# Side-chain changes in a minibinder against a CdiI immunity protein domain

The target was the CdiI immunity protein domain-containing protein of *Roseiarcus fermentans*, or possibly one domain of it, and the starting design was a 72-residue minibinder.

Target sequence: MEMAAPSDFYYLGSCFIRDDAPWGWNNFPEWAKQAIALTHLPPDKIESLKAFLDRILSSPDDKYVDSMWNEMGVSTIHVSPGGNSGGITRQWFTTIRELLDTVQVKSLE

Starting design: SLYELKEHVIEVARVAKKYSNKVDPKVAEDFIKNVRKVKSKKELILATKEFISKIKDEKFIKILNAFVDMLQ

A model of the two together, with the target as the first chain:
Amino acid sequence: MEMAAPSDFYYLGSCFIRDDAPWGWNNFPEWAKQAIALTHLPPDKIESLKAFLDRILSSPDDKYVDSMWNEMGVSTIHVSPGGNSGGITRQWFTTIRELLDTVQVKSLE
Amino acid sequence: SLYELKEHVIEVARVAKKYSNKVDPKVAEDFIKNVRKVKSKKELILATKEFISKIKDEKFIKILNAFVDMLQ
Repeated sequence: MEMAAPSDFYYLGSCFIRDDAPWGWNNFPEWAKQAIALTHLPPDKIESLKAFLDRILSSPDDKYVDSMWNEMGVSTIHVSPGGNSGGITRQWFTTIRELLDTVQVKSLE
Repeated sequence: SLYELKEHVIEVARVAKKYSNKVDPKVAEDFIKNVRKVKSKKELILATKEFISKIKDEKFIKILNAFVDMLQ
């Protein structure tokens, strides 16, 4: 069953947008850890976000996964995957999904 | 912290100003100036909702709505 992306998915994407972001993708896990921490999302929203990412990652279609990366907005400053990503966006979503299990996120107050 | 939240939304606005042709740069600049003066979460919510009402870029509207939802 298709579901619309939750607003927290777009918000997570925006947390990758920083003037001082690490240049290049050779340290993506560190960039993603910082973005996740910046969300300040409470645990129930973290769980919902994980479920949504699991649904993206369940698709065998790398073009669909690339399109979801572009939808998230992280690529607005960076190279668009454009359907020839070689599976890199799936690797990036997988990294984010794993980090959501381990990164401690302080909720607001 | 409030400081972290203000810095984040300012960076979102700077990216919108630079890369979106559906966000008026003057509107984005005014929003940034307003956010710098904000002293409470309530003020930040109100300023951000006003900015949302003045832009037409659906992706940035979704991002900023999610930001407001997280604050509320």

The site combined helical target residues, including Tyr10, Tyr11 and Ser14, with loops bearing Ile17, Asp19, Ile77 and Leu108. The binder met it with helices 1 and 4. From helix 1, His8 hydrogen-bonded to target Ser14, while Val15 and Tyr19 lay against target Ile77. From helix 4, Lys62, Ile63, Ala66 and Phe67 covered target Tyr10 and Tyr11.

Every structure and binding outcome described here was predicted by computation rather than measured. Each mutant was built from, and compared with, the best design at that point, called the baseline.

## The two contact helices

The mutant Leu5→Ala/Lys49→Arg/Lys59→Gln was predicted to bind better and became the baseline. Lys59 had hydrogen-bonded to the backbone of target Asn70, whereas Gln59 bonded to target Glu71 and rested against it and Gly73. Ala5 gave up the leucine's contact with target Leu108, and position 49 had no lasting target contact in either form. The binder also shifted, bringing Val12 onto target Ile17 and Val15 onto target Arg18 and Asp19. This new seating may explain the gain, although no change could be credited individually.

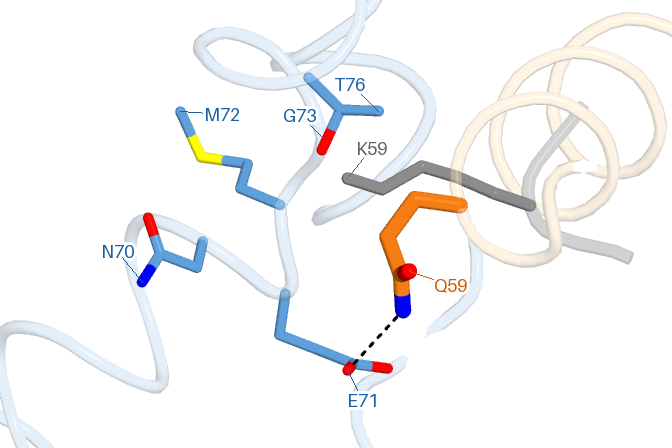
Binder Lys59→Gln, with the old side chain gray, the new one orange, and target residues including Asn70, Glu71 and Gly73 blue. In every panel, a dashed line is a polar contact in that particular model; a bond that most other predictions lack is treated as absent in the text.

His8→Pro/Lys62→His/Phe67→Leu was predicted to impair binding severely, and the binder could no longer be placed with confidence. His8 had hydrogen-bonded to target Ser14, Lys62 had formed a salt bridge with target Glu71, and Phe67 had only grazed target Tyr11. Proline cannot supply that hydrogen bond and tends to distort a helix from within, while histidine is shorter than lysine and mostly uncharged. Either could have contributed.

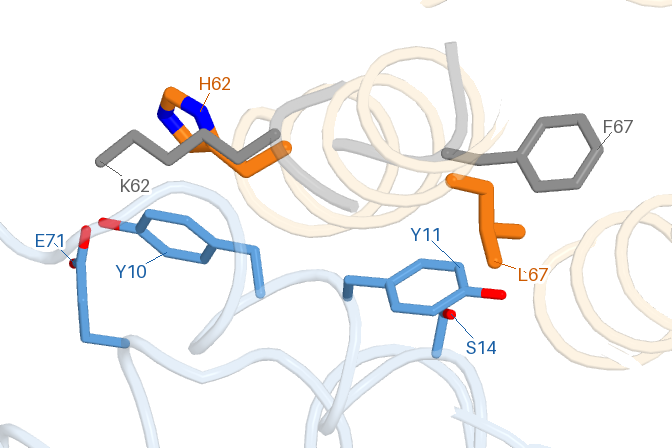
Binder Lys62→His/Phe67→Leu, laid onto the baseline pose beside target Tyr10, Tyr11, Ser14 and Glu71.

Much worse binding was also predicted for Glu4→Arg/Asp57→Tyr/Ile63→Val. Glu4 and Asp57 had made only glancing contacts, whereas Ile63 had sat against target Ser14 and Gly73. The smaller valine may have left that space underfilled, but no reliable complex emerged against which to check this.

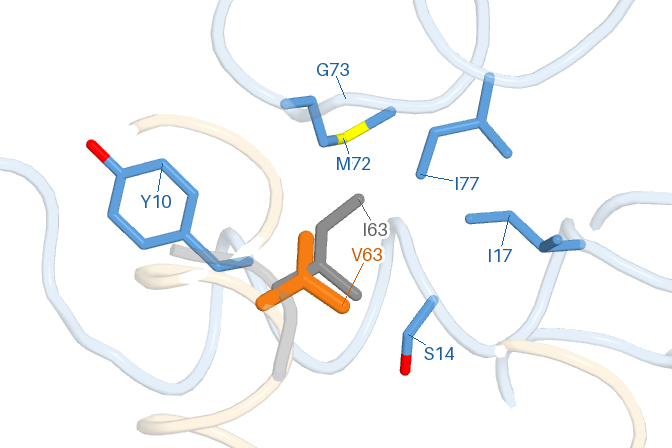
Binder Ile63→Val among target residues including Ser14, Ile17 and Gly73.

With Val12→Ile/Tyr19→Lys/Ile63→Glu, predicted binding was far worse and the binder's position became uncertain. Val12 had touched target Ile17, and Tyr19 had hydrogen-bonded to target Asp19 while lying against Trp23 and Val79 of the target. Glu63 would bring a charge to where isoleucine had met target Ser14 and Gly73. Stripping water from a carboxylate is costly, which offered one possible explanation.

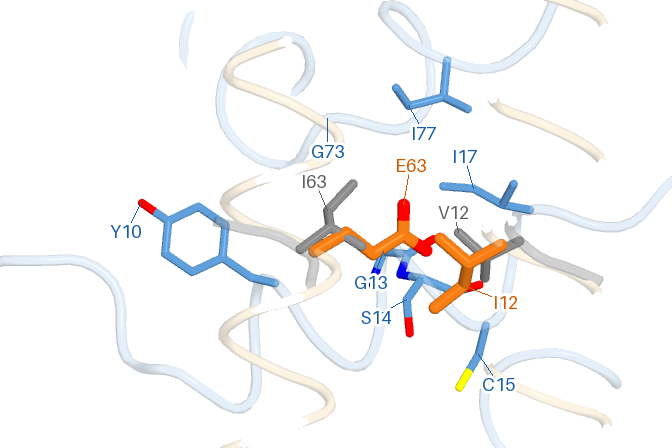
Binder Val12→Ile/Ile63→Glu, superimposed on the baseline pose near target Ser14, Ile17 and Gly73.

Lys62→Tyr/Asp69→Leu/Met70→Ile, all on helix 4, was predicted to bind far worse, with no dependable arrangement of the complex. The changes removed the charge that paired with target Glu71 and the carboxylate that hydrogen-bonded to target Ser7. They also replaced the flexible methionine that had lain against target Tyr11 and Leu41. The new hydrophobic surface apparently did not compensate.

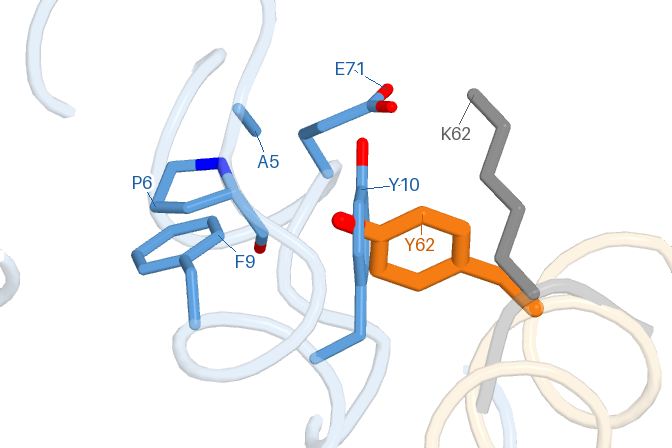
Binder Lys62→Tyr, laid onto the baseline pose near target Phe9, Tyr10 and Glu71.

## Helix 1 and the loop around target Asp19

The single change Ala16→Val was predicted to impair binding greatly and left the binder without a convincing placement. Ala16 had merely brushed target Ile77, so its contacts did not explain the size of the effect. A β-branched side chain may have crowded its neighbours or destabilised helix 1.

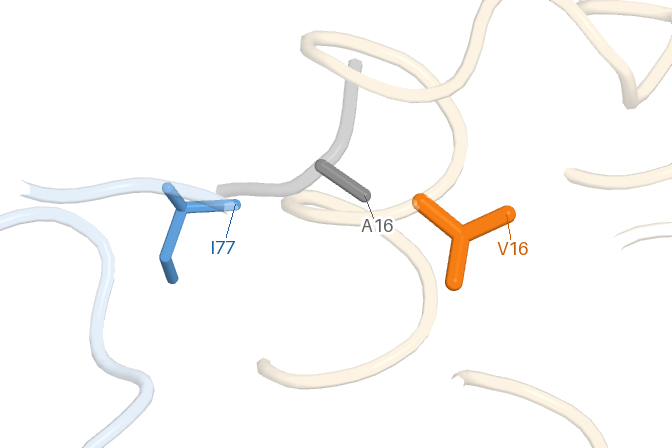
Binder Ala16→Val beside target Ile77.

Ala16→Tyr/Tyr19→Met/Lys22→Met was likewise predicted to bind much worse. Methionine could not reproduce the hydrogen bond from Tyr19 to target Asp19, and Lys22 had rested on target Thr76 and Ile77. The result was consistent with limited room at position 16, but the accompanying changes and the unresolved pose left the cause open.

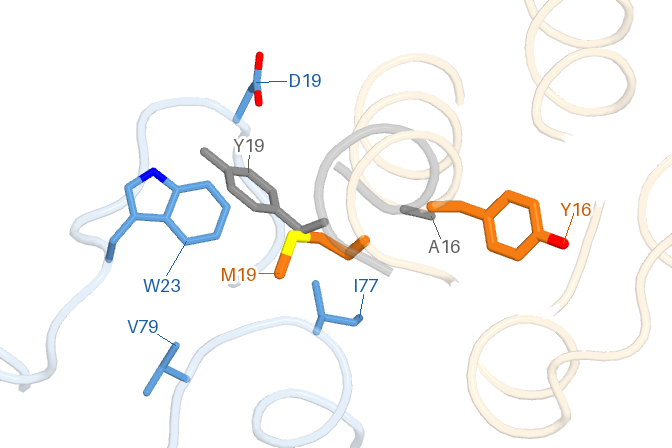
Binder Ala16→Tyr/Tyr19→Met with target Asp19, Trp23, Ile77 and Val79.

For His8→Gln/Lys18→Arg/Met70→His, the prediction was far worse binding, with no well-defined complex. His8 had fitted against target Ser14 and Cys15, Lys18 had paired with target Asp19, and Met70 had supplied nonpolar contact with target Tyr11 and Leu41. Glutamine can still hydrogen-bond and arginine retains the charge, so the loss may have reflected their different shapes or the added polarity at position 70.

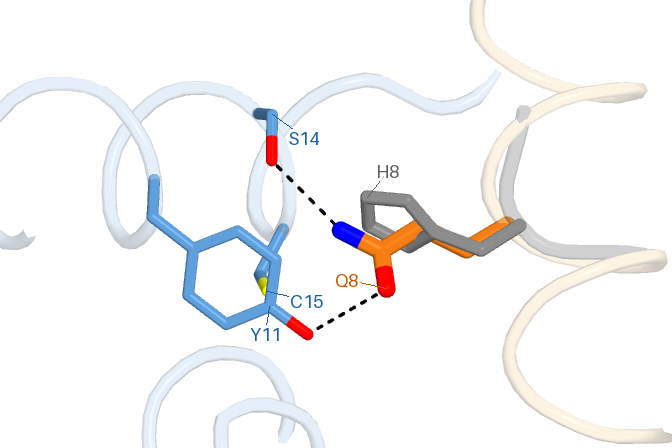
Binder His8→Gln beside target Tyr11, Ser14 and Cys15.

Glu11→Tyr on its own was predicted to impair binding severely. Glu11 had lain along target Arg18 and hydrogen-bonded to the backbone of target Asp19, despite the nearby negative charge of target Asp20. Tyrosine removed that potential repulsion, yet the binder could not be positioned reliably. The backbone bond may have outweighed the repulsion, or the ring may have been too bulky.

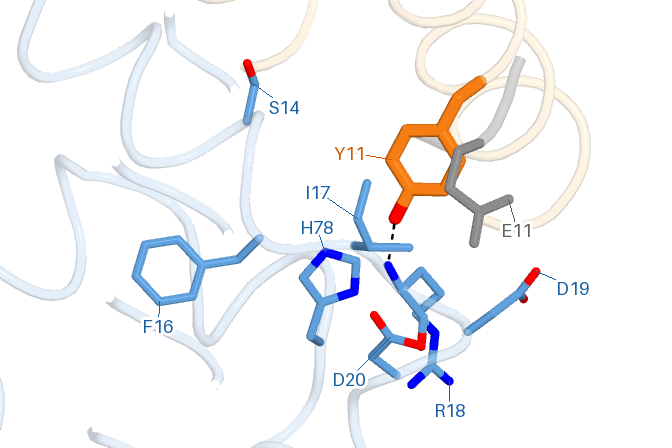
Binder Glu11→Tyr near target residues including Arg18, Asp19 and Asp20.

Tested alone, Tyr19→Lys was predicted to bind worse, although a complex was still modelled. The lysine only skimmed target Ile77, replacing neither the hydrogen bond to target Asp19 nor the ring's contacts with target Trp23 and Val79. Binder Val15 and Lys22 also lost touch with target Arg18 and Thr76, respectively. Because the earlier triple mutant containing Lys19 had fared worse still, Ile12 or Glu63 had probably added to its loss.

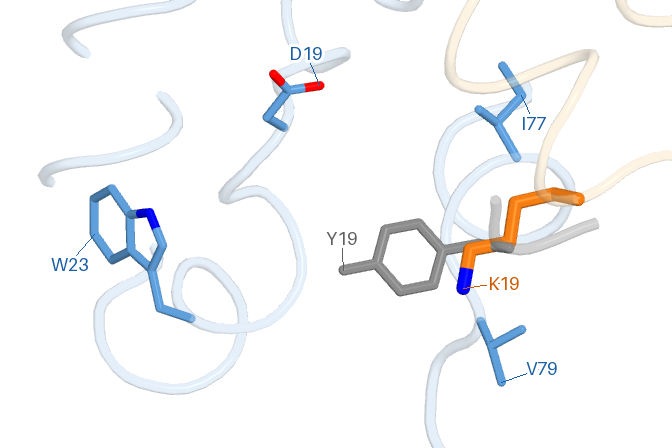
Binder Tyr19→Lys with target Asp19, Trp23, Ile77 and Val79.

## Helix 4 and the surrounding binder surface

Tyr19→Glu/Gln59→Glu/Asp69→Ala was predicted to bind far worse and yielded no trustworthy pose. Tyr19 and Gln59 had hydrogen-bonded to target Asp19 and Glu71, respectively, so each new glutamate would face another acid. Repulsion was a plausible cause, together with the inability of Ala69 to keep the side-chain bond to target Ser7.

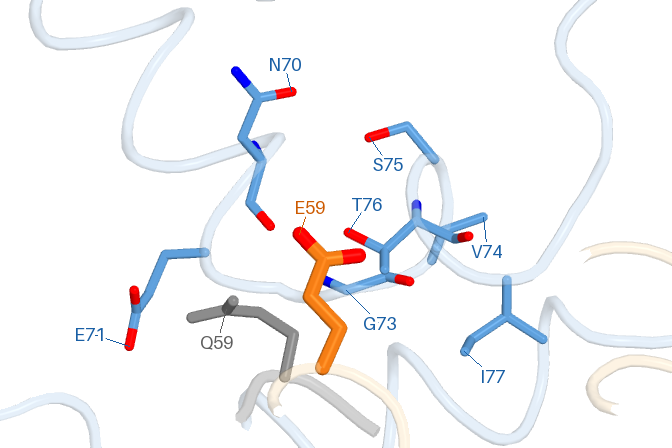
Binder Gln59→Glu, superimposed on the baseline pose near target Asn70, Glu71 and Gly73.

Lys37→Asn left predicted binding essentially unchanged, and the baseline was retained. This position lay on helix 2, where neither side chain engaged the target consistently, which probably explained the tolerance.

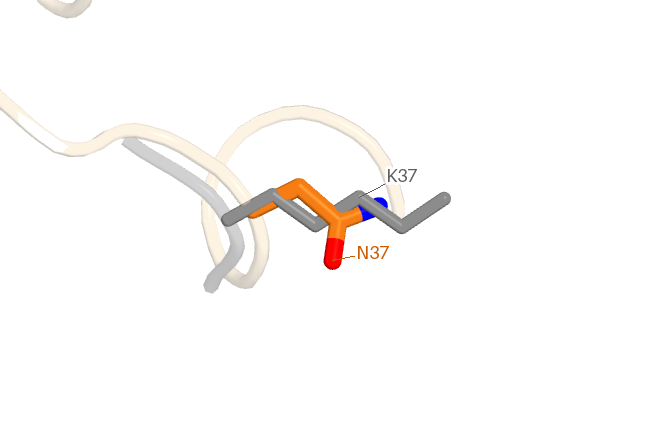
Binder Lys37→Asn, with no target residue near enough to be drawn.

A large impairment of binding was predicted for Ser1→His/Lys62→Tyr/Asp69→Glu, whose placement remained doubtful. Ser1 had no regular partner on the target. Tyr62 again removed the charge facing target Glu71, while Glu69 lengthened the side chain that had bonded to target Ser7. Both mutants carrying Tyr62 also altered position 69, so those effects could not be separated.

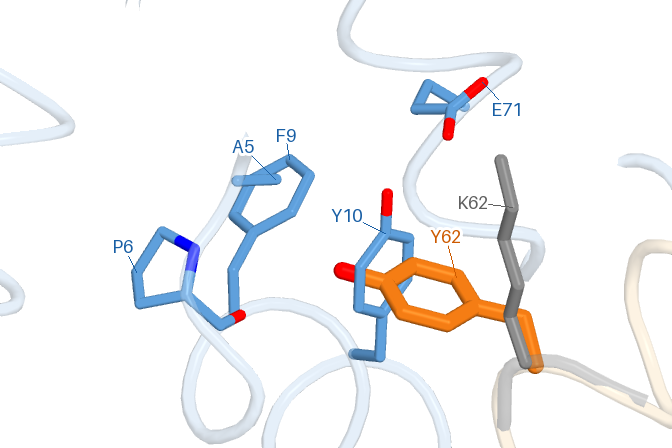
Binder Lys62→Tyr, overlaid on the baseline pose beside target Pro6, Tyr10 and Glu71.

Lys37→Asn/Lys41→Arg/Ile63→Tyr was predicted to improve binding, and all three changes entered the baseline. Where Ile63 had touched target Ser14 and Gly73, Tyr63 spread across target Tyr10, Gly13, Ser14 and Ile17 and hydrogen-bonded to the backbone of target Met72. A flat ring can lie close to a helix where glycine leaves room, while its hydroxyl remains available to a polar partner.

Elsewhere, binder Glu4 settled onto target Leu108, His8 reached target Tyr11, and Gln59 bonded to the backbone of target Met72. Val12 left target Ile17, however, and Tyr19 lost its bond to target Asp19. Tyr63 was the likeliest contributor, since Asn37 alone had been neutral and Arg41 made no persistent contact here, but it was not tested in isolation.

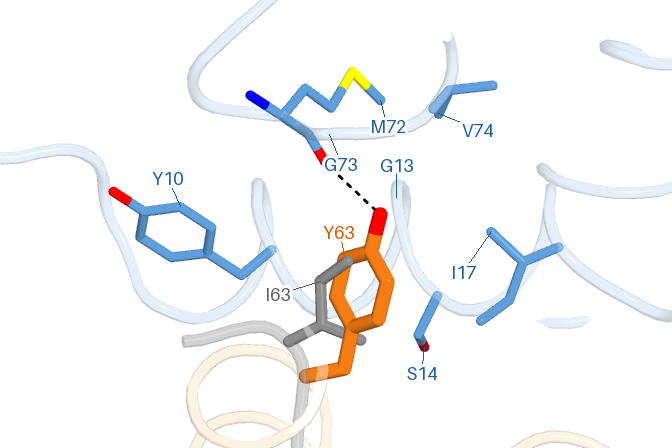
Binder Ile63→Tyr among target residues including Tyr10, Gly13, Ser14, Ile17 and Met72.

## Contacts around target Tyr10, Tyr11 and Leu108

Against this baseline, Ala5→Leu/Arg49→Glu/Tyr63→Ile was predicted to bind much worse. Ile63 still touched target Ser14 and Ile17, but lacked the tyrosine's reach to target Tyr10 and Gly13 and its bond to the target's Met72 backbone. Leu5 regained target Leu108 as Glu4 lost it, and Glu49 had no stable target partner. The pattern supported a role for Tyr63 without excluding effects of the other changes.

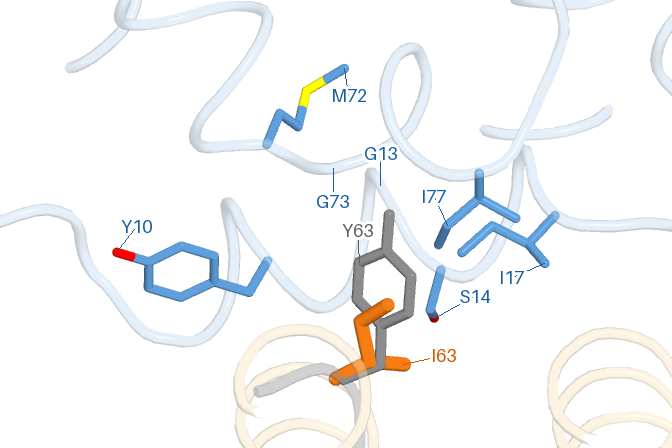
Binder Tyr63→Ile near target Tyr10, Gly13, Ser14, Ile17 and Met72.

The change Lys62→Arg was predicted to impair binding. Arginine stayed against target Tyr10 but did not form the salt bridge with target Glu71, suggesting that side-chain geometry mattered as well as charge. Binder Tyr63 gained a bond to the backbone of target Gly73, while Glu4 and Phe60 lost contact with target Leu108 and Ile17, respectively.

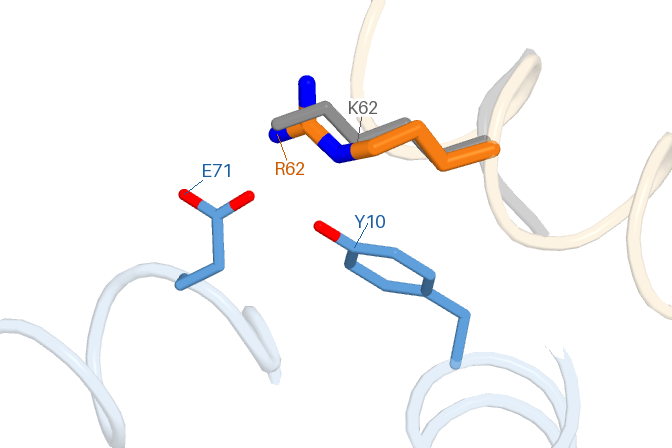
Binder Lys62→Arg with target Tyr10 and Glu71.

Far worse binding was predicted for Glu11→Phe/Lys56→Asp/Tyr63→Ile, and no clear binding mode was found. Lys56 had not held the target, but Glu11 and Tyr63 had hydrogen-bonded to its backbone at Asp19 and Met72. Neither the phenylalanine nor the isoleucine side chain can make such a bond, so both contact helices may have lost an anchor.

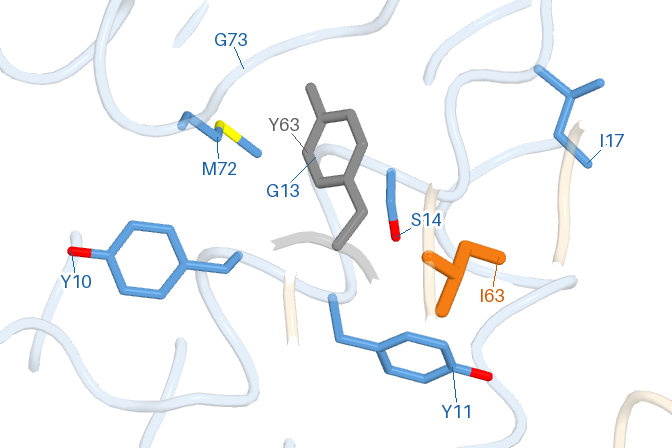
Binder Tyr63→Ile with target residues including Tyr10, Tyr11, Ser14 and Met72.

Ala66→Thr alone was predicted to impair binding greatly, leaving the binder's orientation unsettled. The alanine methyl had nestled against target Tyr10 and Tyr11. Threonine is larger, more polar and less suited to a helix, and probably prevented such a close approach.

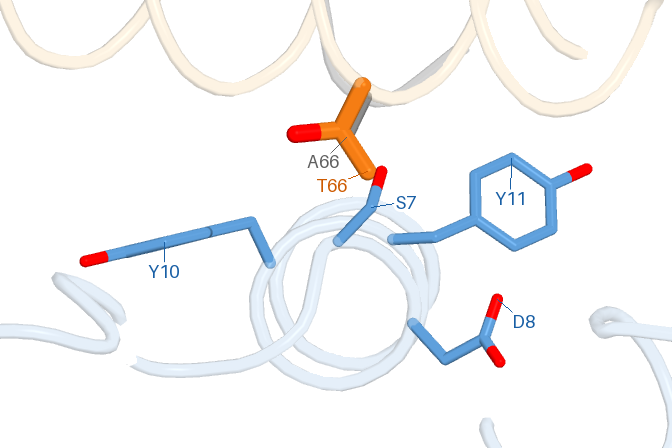
Binder Ala66→Thr, laid onto the baseline pose beside target Ser7, Asp8, Tyr10 and Tyr11.

The mutant Glu4→Pro was predicted to bind far better and became the baseline. Proline rested on target Leu108, as glutamate had. Binder Val12 recovered its contact with target Ile17, while Gln59 lost its bond to the backbone of target Met72. These modest differences did not account for so large a gain. A nonpolar ring may have suited the leucine better, and proline, often tolerated in a helix's first turn, may have stiffened the start of helix 1.

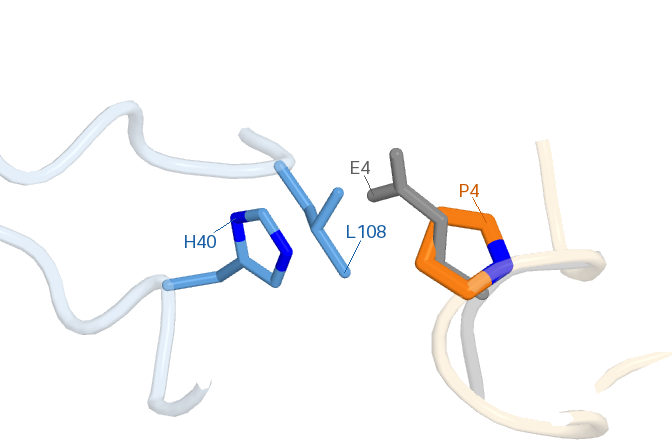
Binder Glu4→Pro beside target His40 and Leu108.

## The interface as a whole

The Pro4 mutant was the best design overall and was predicted to bind far better than the starting design. It carried Glu4→Pro/Leu5→Ala/Lys37→Asn/Lys41→Arg/Lys49→Arg/Lys59→Gln/Ile63→Tyr. Its interface was modelled with confidence and included a salt bridge from binder Arg41 to target Glu109.

Final design: SLYPAKEHVIEVARVAKKYSNKVDPKVAEDFIKNVRNVKSRKELILATREFISKIKDEQFIKYLNAFVDMLQ

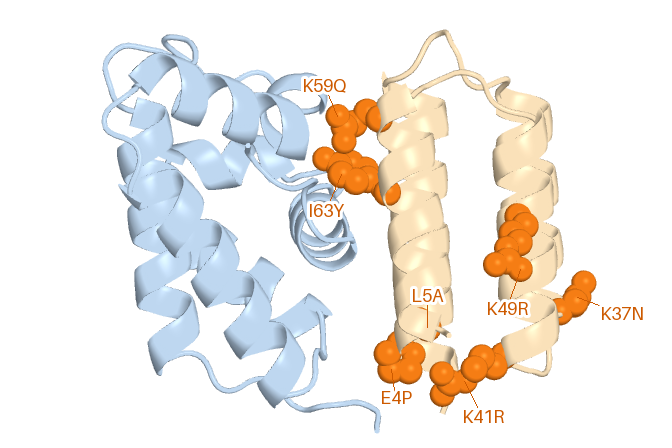
The final complex, with the target pale blue, the binder pale orange, and side chains that differ from the starting design as orange spheres.

On binder helix 4, the predictions favored a large aromatic residue near a very small one. Tyr63 spanned the target surface from Tyr10 to Ile17 and bonded to the target's Met72 backbone, while Ala66 fitted against target Tyr10 and Tyr11. Lysine was preferred to arginine at position 62, opposite target Glu71. Gln59 against target Gly73, Asp69 bonded to target Ser7, and nonpolar Phe60, Phe67 and Met70 completed this face, although their individual contributions were not established.

On helix 1, the predictions favored proline at position 4 against target Leu108, glutamate at 11 for the backbone of target Asp19, alanine at 16, and tyrosine over lysine at 19. The best design also kept His8 bonded to target Ser14, Val12 and Val15 on target Ile17, and Lys18 paired with target Asp19.

The clearest changes to avoid, each predicted to be very costly alone, were the β-branched replacements of Ala16 and Ala66 and tyrosine in place of Glu11. Evidence from combined changes also argued against smaller or charged residues at binder position 63, replacement of His8 or Asp69, and acidic side chains at positions 19 and 59, where they would face the target's own carboxylates.